# Nanobody substitutions against a DUF4332 domain-containing protein

Target, a DUF4332 domain-containing protein from a candidate division KSB1 bacterium: MIMSKEPYHELINLGLGKRYAELLKATGVASVPELAERHPENLHLCLVVTNEEKKLVRKLPTLSKVAAWVEQARNSLTA

Starting nanobody, numbered sequentially rather than by an antibody scheme: QVQLQESGGGLVQAGGSLRLSCAASGNTSRIAAIGWYRQAPGKERELVASITSGGGTNYADSVKGRFTISRDNAKNTVYLQMNSLKPEDTAVYYCAALVRVGSTSNTLRPGDPLYWGQGTQVTVSS

A model of the two together, with the target as the first chain:
Amino acid sequence: MIMSKEPYHELINLGLGKRYAELLKATGVASVPELAERHPENLHLCLVVTNEEKKLVRKLPTLSKVAAWVEQARNSLTA
Amino acid sequence: QVQLQESGGGLVQAGGSLRLSCAASGNTSRIAAIGWYRQAPGKERELVASITSGGGTNYADSVKGRFTISRDNAKNTVYLQMNSLKPEDTAVYYCAALVRVGSTSNTLRPGDPLYWGQGTQVTVSS
Repeated sequence: MIMSKEPYHELINLGLGKRYAELLKATGVASVPELAERHPENLHLCLVVTNEEKKLVRKLPTLSKVAAWVEQARNSLTA
Repeated sequence: QVQLQESGGGLVQAGGSLRLSCAASGNTSRIAAIGWYRQAPGKERELVASITSGGGTNYADSVKGRFTISRDNAKNTVYLQMNSLKPEDTAVYYCAALVRVGSTSNTLRPGDPLYWGQGTQVTVSS
């Protein structure tokens, strides 16, 4: 029922888009539960460092956007 | 453990300049990046500028061309030069350090800690 071949399909289903999902995966966040347990400020600076190394996106997400993603993930798990 | 101390805040007229310092102590060799954040009353905290251990920099759109982040490795200090200040720049400014933990230093791990300074007030009067 919940078997997925693509680990970041869950993140795309939250509406993040494929490039941001790839960036999250590169930081070690490939699922909704992994996203939900992150602290937004920590995660955001991890994304900044990871993108400097890997150049996966042209425009980094804002801290408030990352905080919204974490909140969406947390809400998704309780619904 | 990493400790951060901000300094250089104060009151300045619009159009003026300030230079903030973020002095790091402790296990500073494992710092992956330092970011300057700001938070105005009633607003969410935002990243203003960051510098990675490799020297890469990033800026919020609202400060590009006015703010410059730099690093003096000999002093373990990161600076934020703020020029052409506007009343909208009024906020508490914080530095934060992302620190790699573990035996290998090349890859960030989930849960690598972020250490915060206590903040320094910047007030820009019109």

Every structure and every effect on binding described here comes from computation, not experiment.

## Around target L45 and V49

Is L108D in the binder's CDR3 affinity-enhancing, affinity-reducing or neutral?

Prediction: Neutral. L108 lies against target C46 and V49, while aspartate finds no lasting partner. The leucine's hydrophobic contact appears dispensable here, and the starting sequence remains the working design.

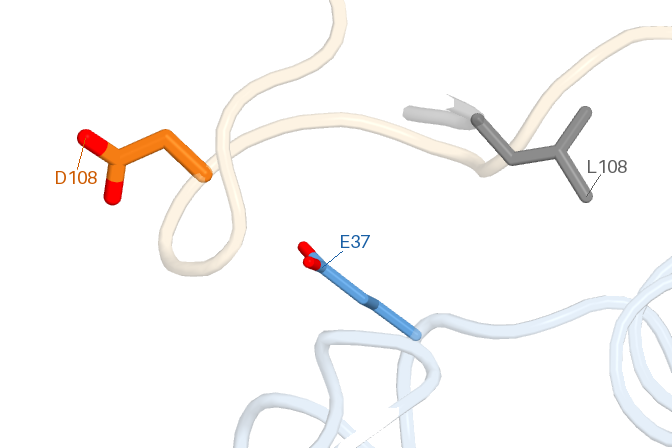
L108D near target E37, with the old binder laid onto the new pose, the old side chain gray, the new one orange and the target blue. In every panel, a dashed line is a polar contact in that particular model; the text follows the consensus of the predictions, so the two can differ.

Does A33I in CDR1 help, hurt or make no difference?

Prediction: It helps. Alanine reaches only target L45, whereas isoleucine also reaches V48 and V49. Binder Y37 gains a hydrogen bond to target H44 and contact with L45, though binder T52 leaves V49. The larger, branched side chain probably covers this hydrophobic patch better. A33I enters the working design.

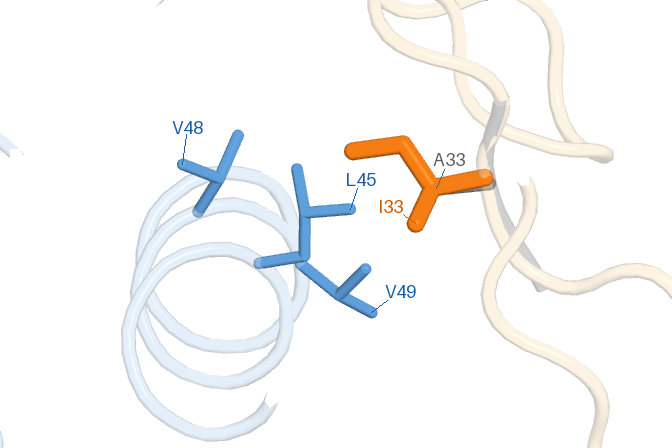
A33I with target L45, V48 and V49.

In what direction, if any, would L98T in CDR3 move binding?

Prediction: Downward. Leucine touches target L45 and C46, and the shorter, more polar threonine keeps only L45. New contacts from binder Y37 to target H44 and binder L114 to target L45 apparently fail to compensate in this setting. L98 stays.

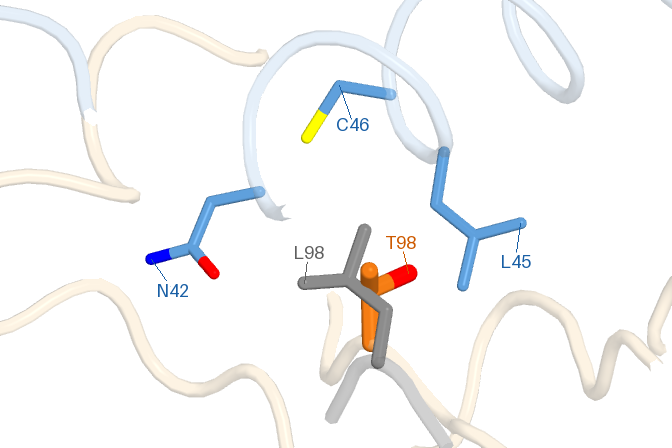
L98T with target N42, L45 and C46.

## CDR2 and the face around target L45

Would G56D in CDR2 bind any differently from the working design?

Prediction: Yes, more weakly. Glycine only grazes target E52. Aspartate presses against it, bringing negative charges together, and their repulsion is the likely cost. G56 stays.

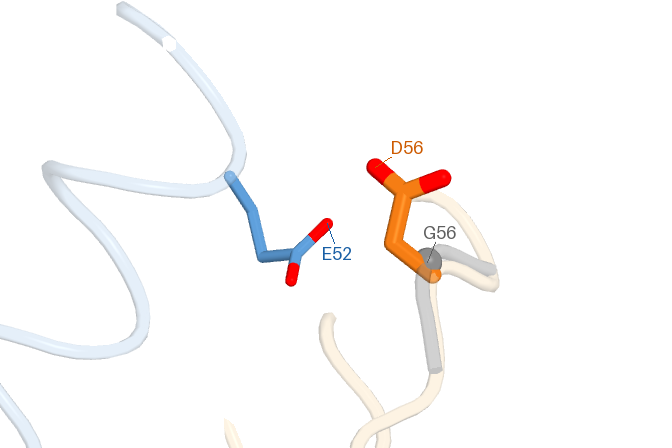
G56D with target E52.

Is I33L in CDR1, together with T57R in CDR2, an upgrade?

Prediction: No, a downgrade. Leucine meets the same target residues as isoleucine, L45, V48 and V49, and binder L47 and L114 gain contact with target L45. Arginine, like threonine, only brushes target E52 and forms no salt bridge. These contacts do not explain the decline, and neither substitution can be singled out. Both are dropped.

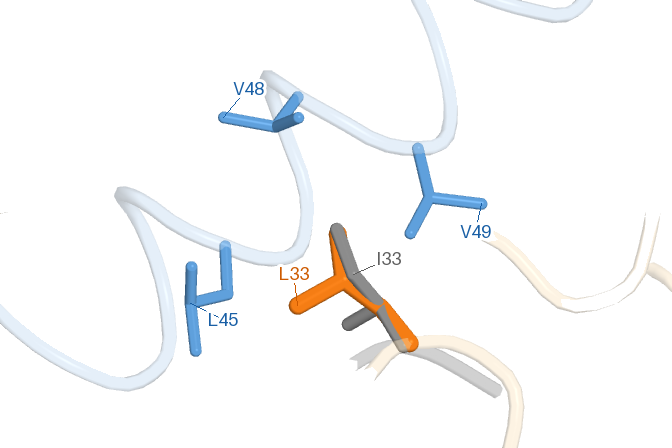
I33L with target L45, V48 and V49.

How should I33W be classed: affinity-enhancing, affinity-reducing or neutral?

Prediction: Strongly affinity-reducing. Isoleucine sits against target L45, V48 and V49, but with tryptophan the complex cannot be modelled reliably. A plausible reading is that the site accepts more bulk than alanine offers, but not a rigid double ring. I33 stays.

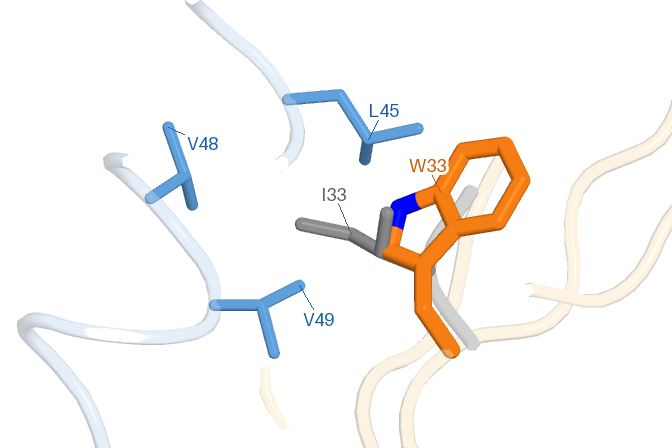
I33W with target L45, V48 and V49.

Does pairing T57K in CDR2 with L98W in CDR3 help, hurt or do neither?

Prediction: It hurts badly. Before the change, T57 skims target E52 and L98 rests on target L45 and C46. Afterwards there is no trustworthy binding arrangement to inspect. Crowding by tryptophan is possible, but its effect cannot be separated from the lysine's. Neither is kept.

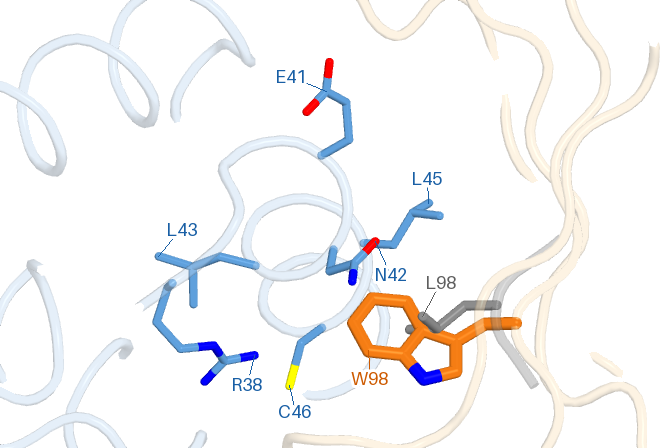
L98W with target R38, E41, N42, L43, L45 and C46.

## CDR3 between target R38 and C46

Which way, if at all, would P110D move binding?

Prediction: It stays about where it is. Proline leans on target R38, in a loop. Aspartate could in principle pair with that arginine, yet it makes no steady target contact. A nearby opposite charge does not guarantee a salt bridge. P110 stays.

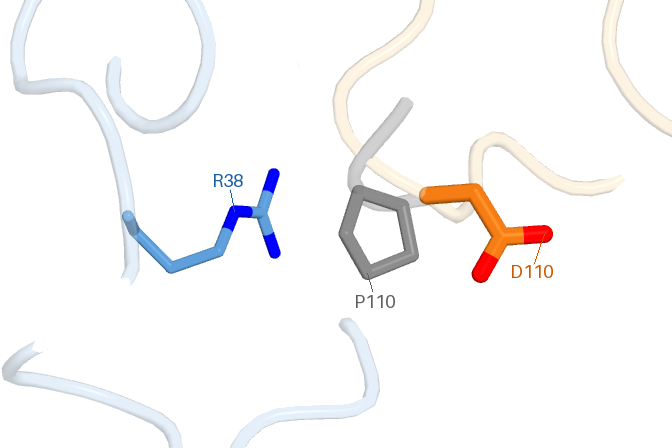
P110D with target R38.

Would A96Y, at the base of CDR3, change how the working design binds?

Prediction: Yes, it binds much more weakly. Alanine scarcely reaches target L45, while tyrosine lies against it, as binder L114 now does too. The added contacts do not account for the loss, although a large ring here may strain the surrounding packing. A96 stays.

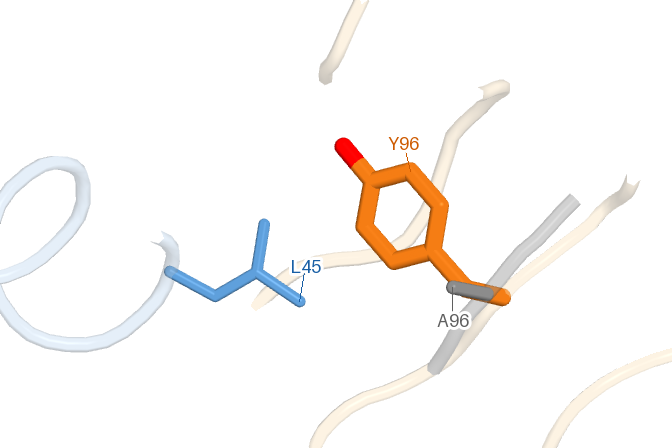
A96Y with target L45.

Is R109G an upgrade?

Prediction: Yes, an upgrade. Arginine is at the edge of contact with target R38. Glycine lightly touches R38, N42 and C46, with no firm new interaction. Removing a positive charge near R38 may help, or glycine may let the loop settle closer. R109G joins A33I in the working design.

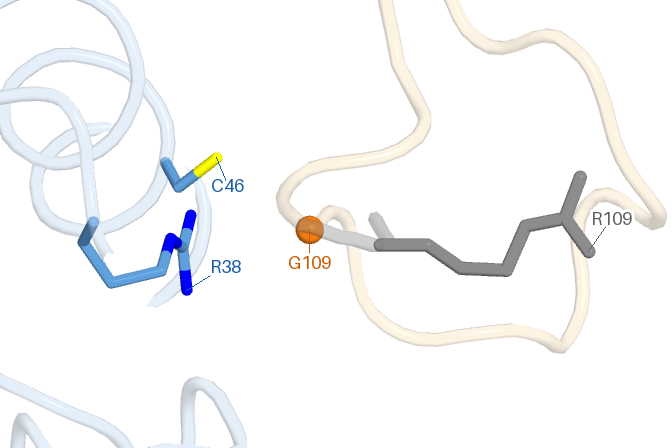
R109G with target R38 and C46.

Does L98G count as affinity-enhancing, affinity-reducing or neutral?

Prediction: Strongly affinity-reducing. Leucine's packing against target L45 and C46 dwindles to a faint touch on L45, and binder D112 loses its backbone hydrogen bond to target N42. Binder L114 picks up target N42 and L45, and binder Y37 packs against target H44. With the neighbouring residues as they are, the lost packing seems poorly replaced. The working design keeps L98.

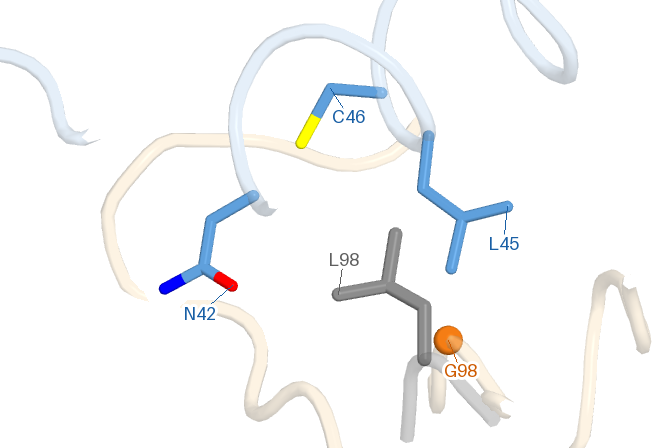
L98G with target N42, L45 and C46.

Do G109W and L114R together help, hurt or leave binding alone?

Prediction: They hurt badly. Tryptophan replaces glycine's light touches with packing against target T27, C46 and V49 and a hydrogen bond to T50. Arginine gives up leucine's contact with target E41 and finds no stable partner.

The binder also shifts. Its I33 leaves target V48, and its Y37 leaves target L45 and L63 while gaining a hydrogen bond to N42. The new contacts may come at the expense of the central ones, though either substitution could be responsible. Both are dropped.

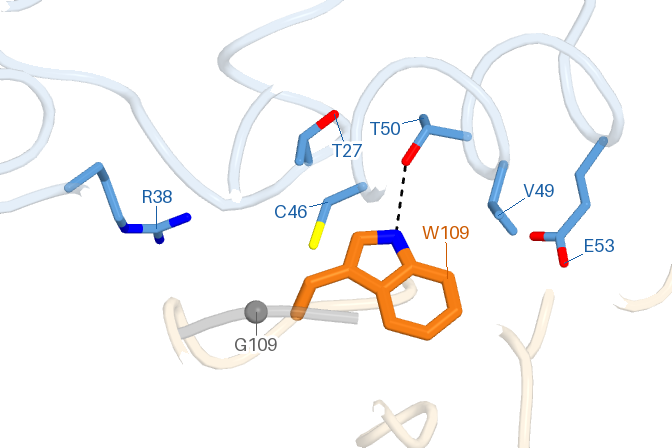
G109W with target T27, R38, C46, V49, T50 and E53.

## CDR2 and CDR3 from target N42 to E53

In what direction, if any, would S50N in CDR2 shift binding?

Prediction: Neither way. Serine just reaches target V48, whereas asparagine settles against target L45. Binder T52 and the G56 backbone gain hydrogen bonds to target E52, and binder A32 meets target V49. Meanwhile, framework residues Y37, E44 and R45 lose contacts with target L45, S64 and L63, respectively. Gains and losses seem to cancel, and S50 stays.

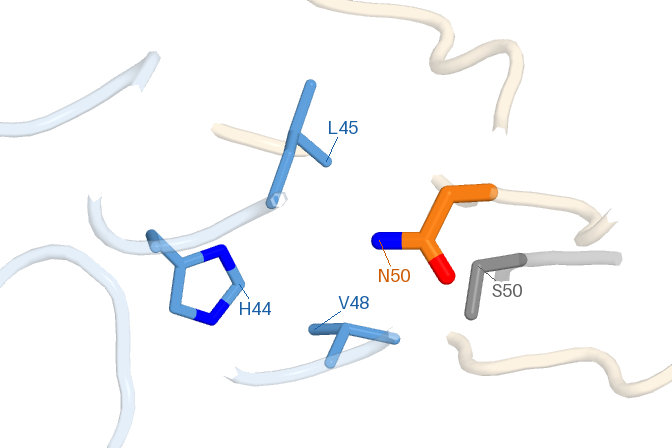
S50N with target H44, L45 and V48.

Would R100L with P110L, both in CDR3, bind any differently from the working design?

Prediction: No, essentially no differently. The salt bridge from R100 to target E53 disappears, and L110 only grazes target R38, where proline packed. Binder L108 gains backbone hydrogen bonds to target T27 and R38, while binder L98 leaves target L45. The salt bridge looks replaceable, at least in this combination. Neither substitution is kept.

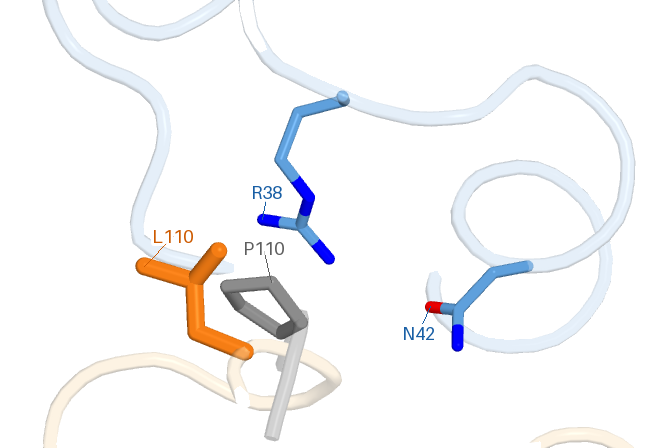
P110L with target R38 and N42.

Is L98G combined with L114V in CDR3 an upgrade?

Prediction: Yes, an upgrade. Glycine again gives up leucine's packing against target L45 and C46, while position 114 moves from target E41 to N42. Binder Y37, L47 and N106 gain packing against target H44, V48 and E53, respectively. Binder N58, P110 and D112 lose contacts with target L60, R38 and N42.

L98G alone is a large predicted loss on this same working design, so valine makes the difference when glycine is at 98. Perhaps the smaller pair lets CDR3 sit differently against the helix. L114V is untested alone, and both substitutions enter the working design.

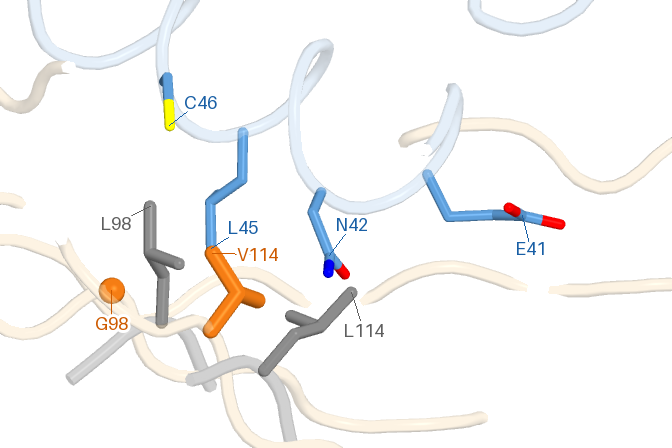
L114V and L98G with target E41, N42, L45 and C46.

Is N106T in CDR3 affinity-enhancing, affinity-reducing or neutral?

Prediction: Neutral. Asparagine rests against target E53, and threonine forms a hydrogen bond to it instead. That bond may be worth little more than the ones both groups could make with water. N106 stays.

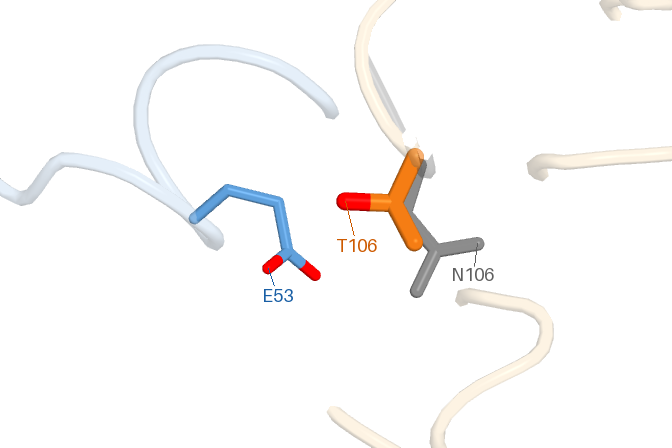
N106T with target E53.

## What this target wants

The best design overall carries A33I, L98G, R109G and L114V. It has a confidently modelled interface and is predicted to bind far better than the starting nanobody.

Its sequence: QVQLQESGGGLVQAGGSLRLSCAASGNTSRIAIIGWYRQAPGKERELVASITSGGGTNYADSVKGRFTISRDNAKNTVYLQMNSLKPEDTAVYYCAAGVRVGSTSNTLGPGDPVYWGQGTQVTVSS

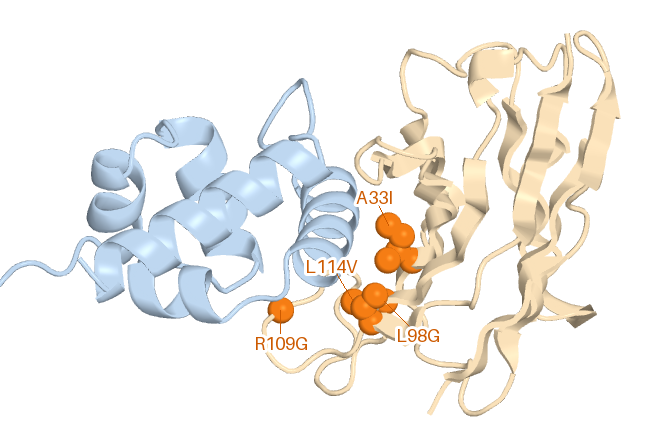
The whole final complex, with the target pale blue, the binder pale orange and the side chains that differ from the start as orange spheres.

The predictions favor a medium-sized, branched hydrophobic side chain, isoleucine, at binder position 33 to cover target L45, V48 and V49. The framework carries much of the remaining modelled interface, although these residues are never varied. Aromatic Y37 meets target H44, L45 and L63, and hydrophobic L47 meets H44 and V48. Binder E44 hydrogen-bonds to target S64, binder R45 lies against L63, and binder W116 engages E41 and N42.

In CDR3, the predictions favor glycine over arginine at 109 and the pairing of G98 with V114, which sits against target N42. While 114 remains leucine, they favor leucine at 98 too. The substitutions tried at 100, 106, 108 and 110 make little difference.

They argue against tryptophan at 33, tyrosine at 96 and aspartate at 56 beside target E52. The pairs I33L with T57R, T57K with L98W, and G109W with L114R also fare poorly. Overall, they favor a close fit over the hydrophobic patch, with neighbouring CDR3 side chains chosen together.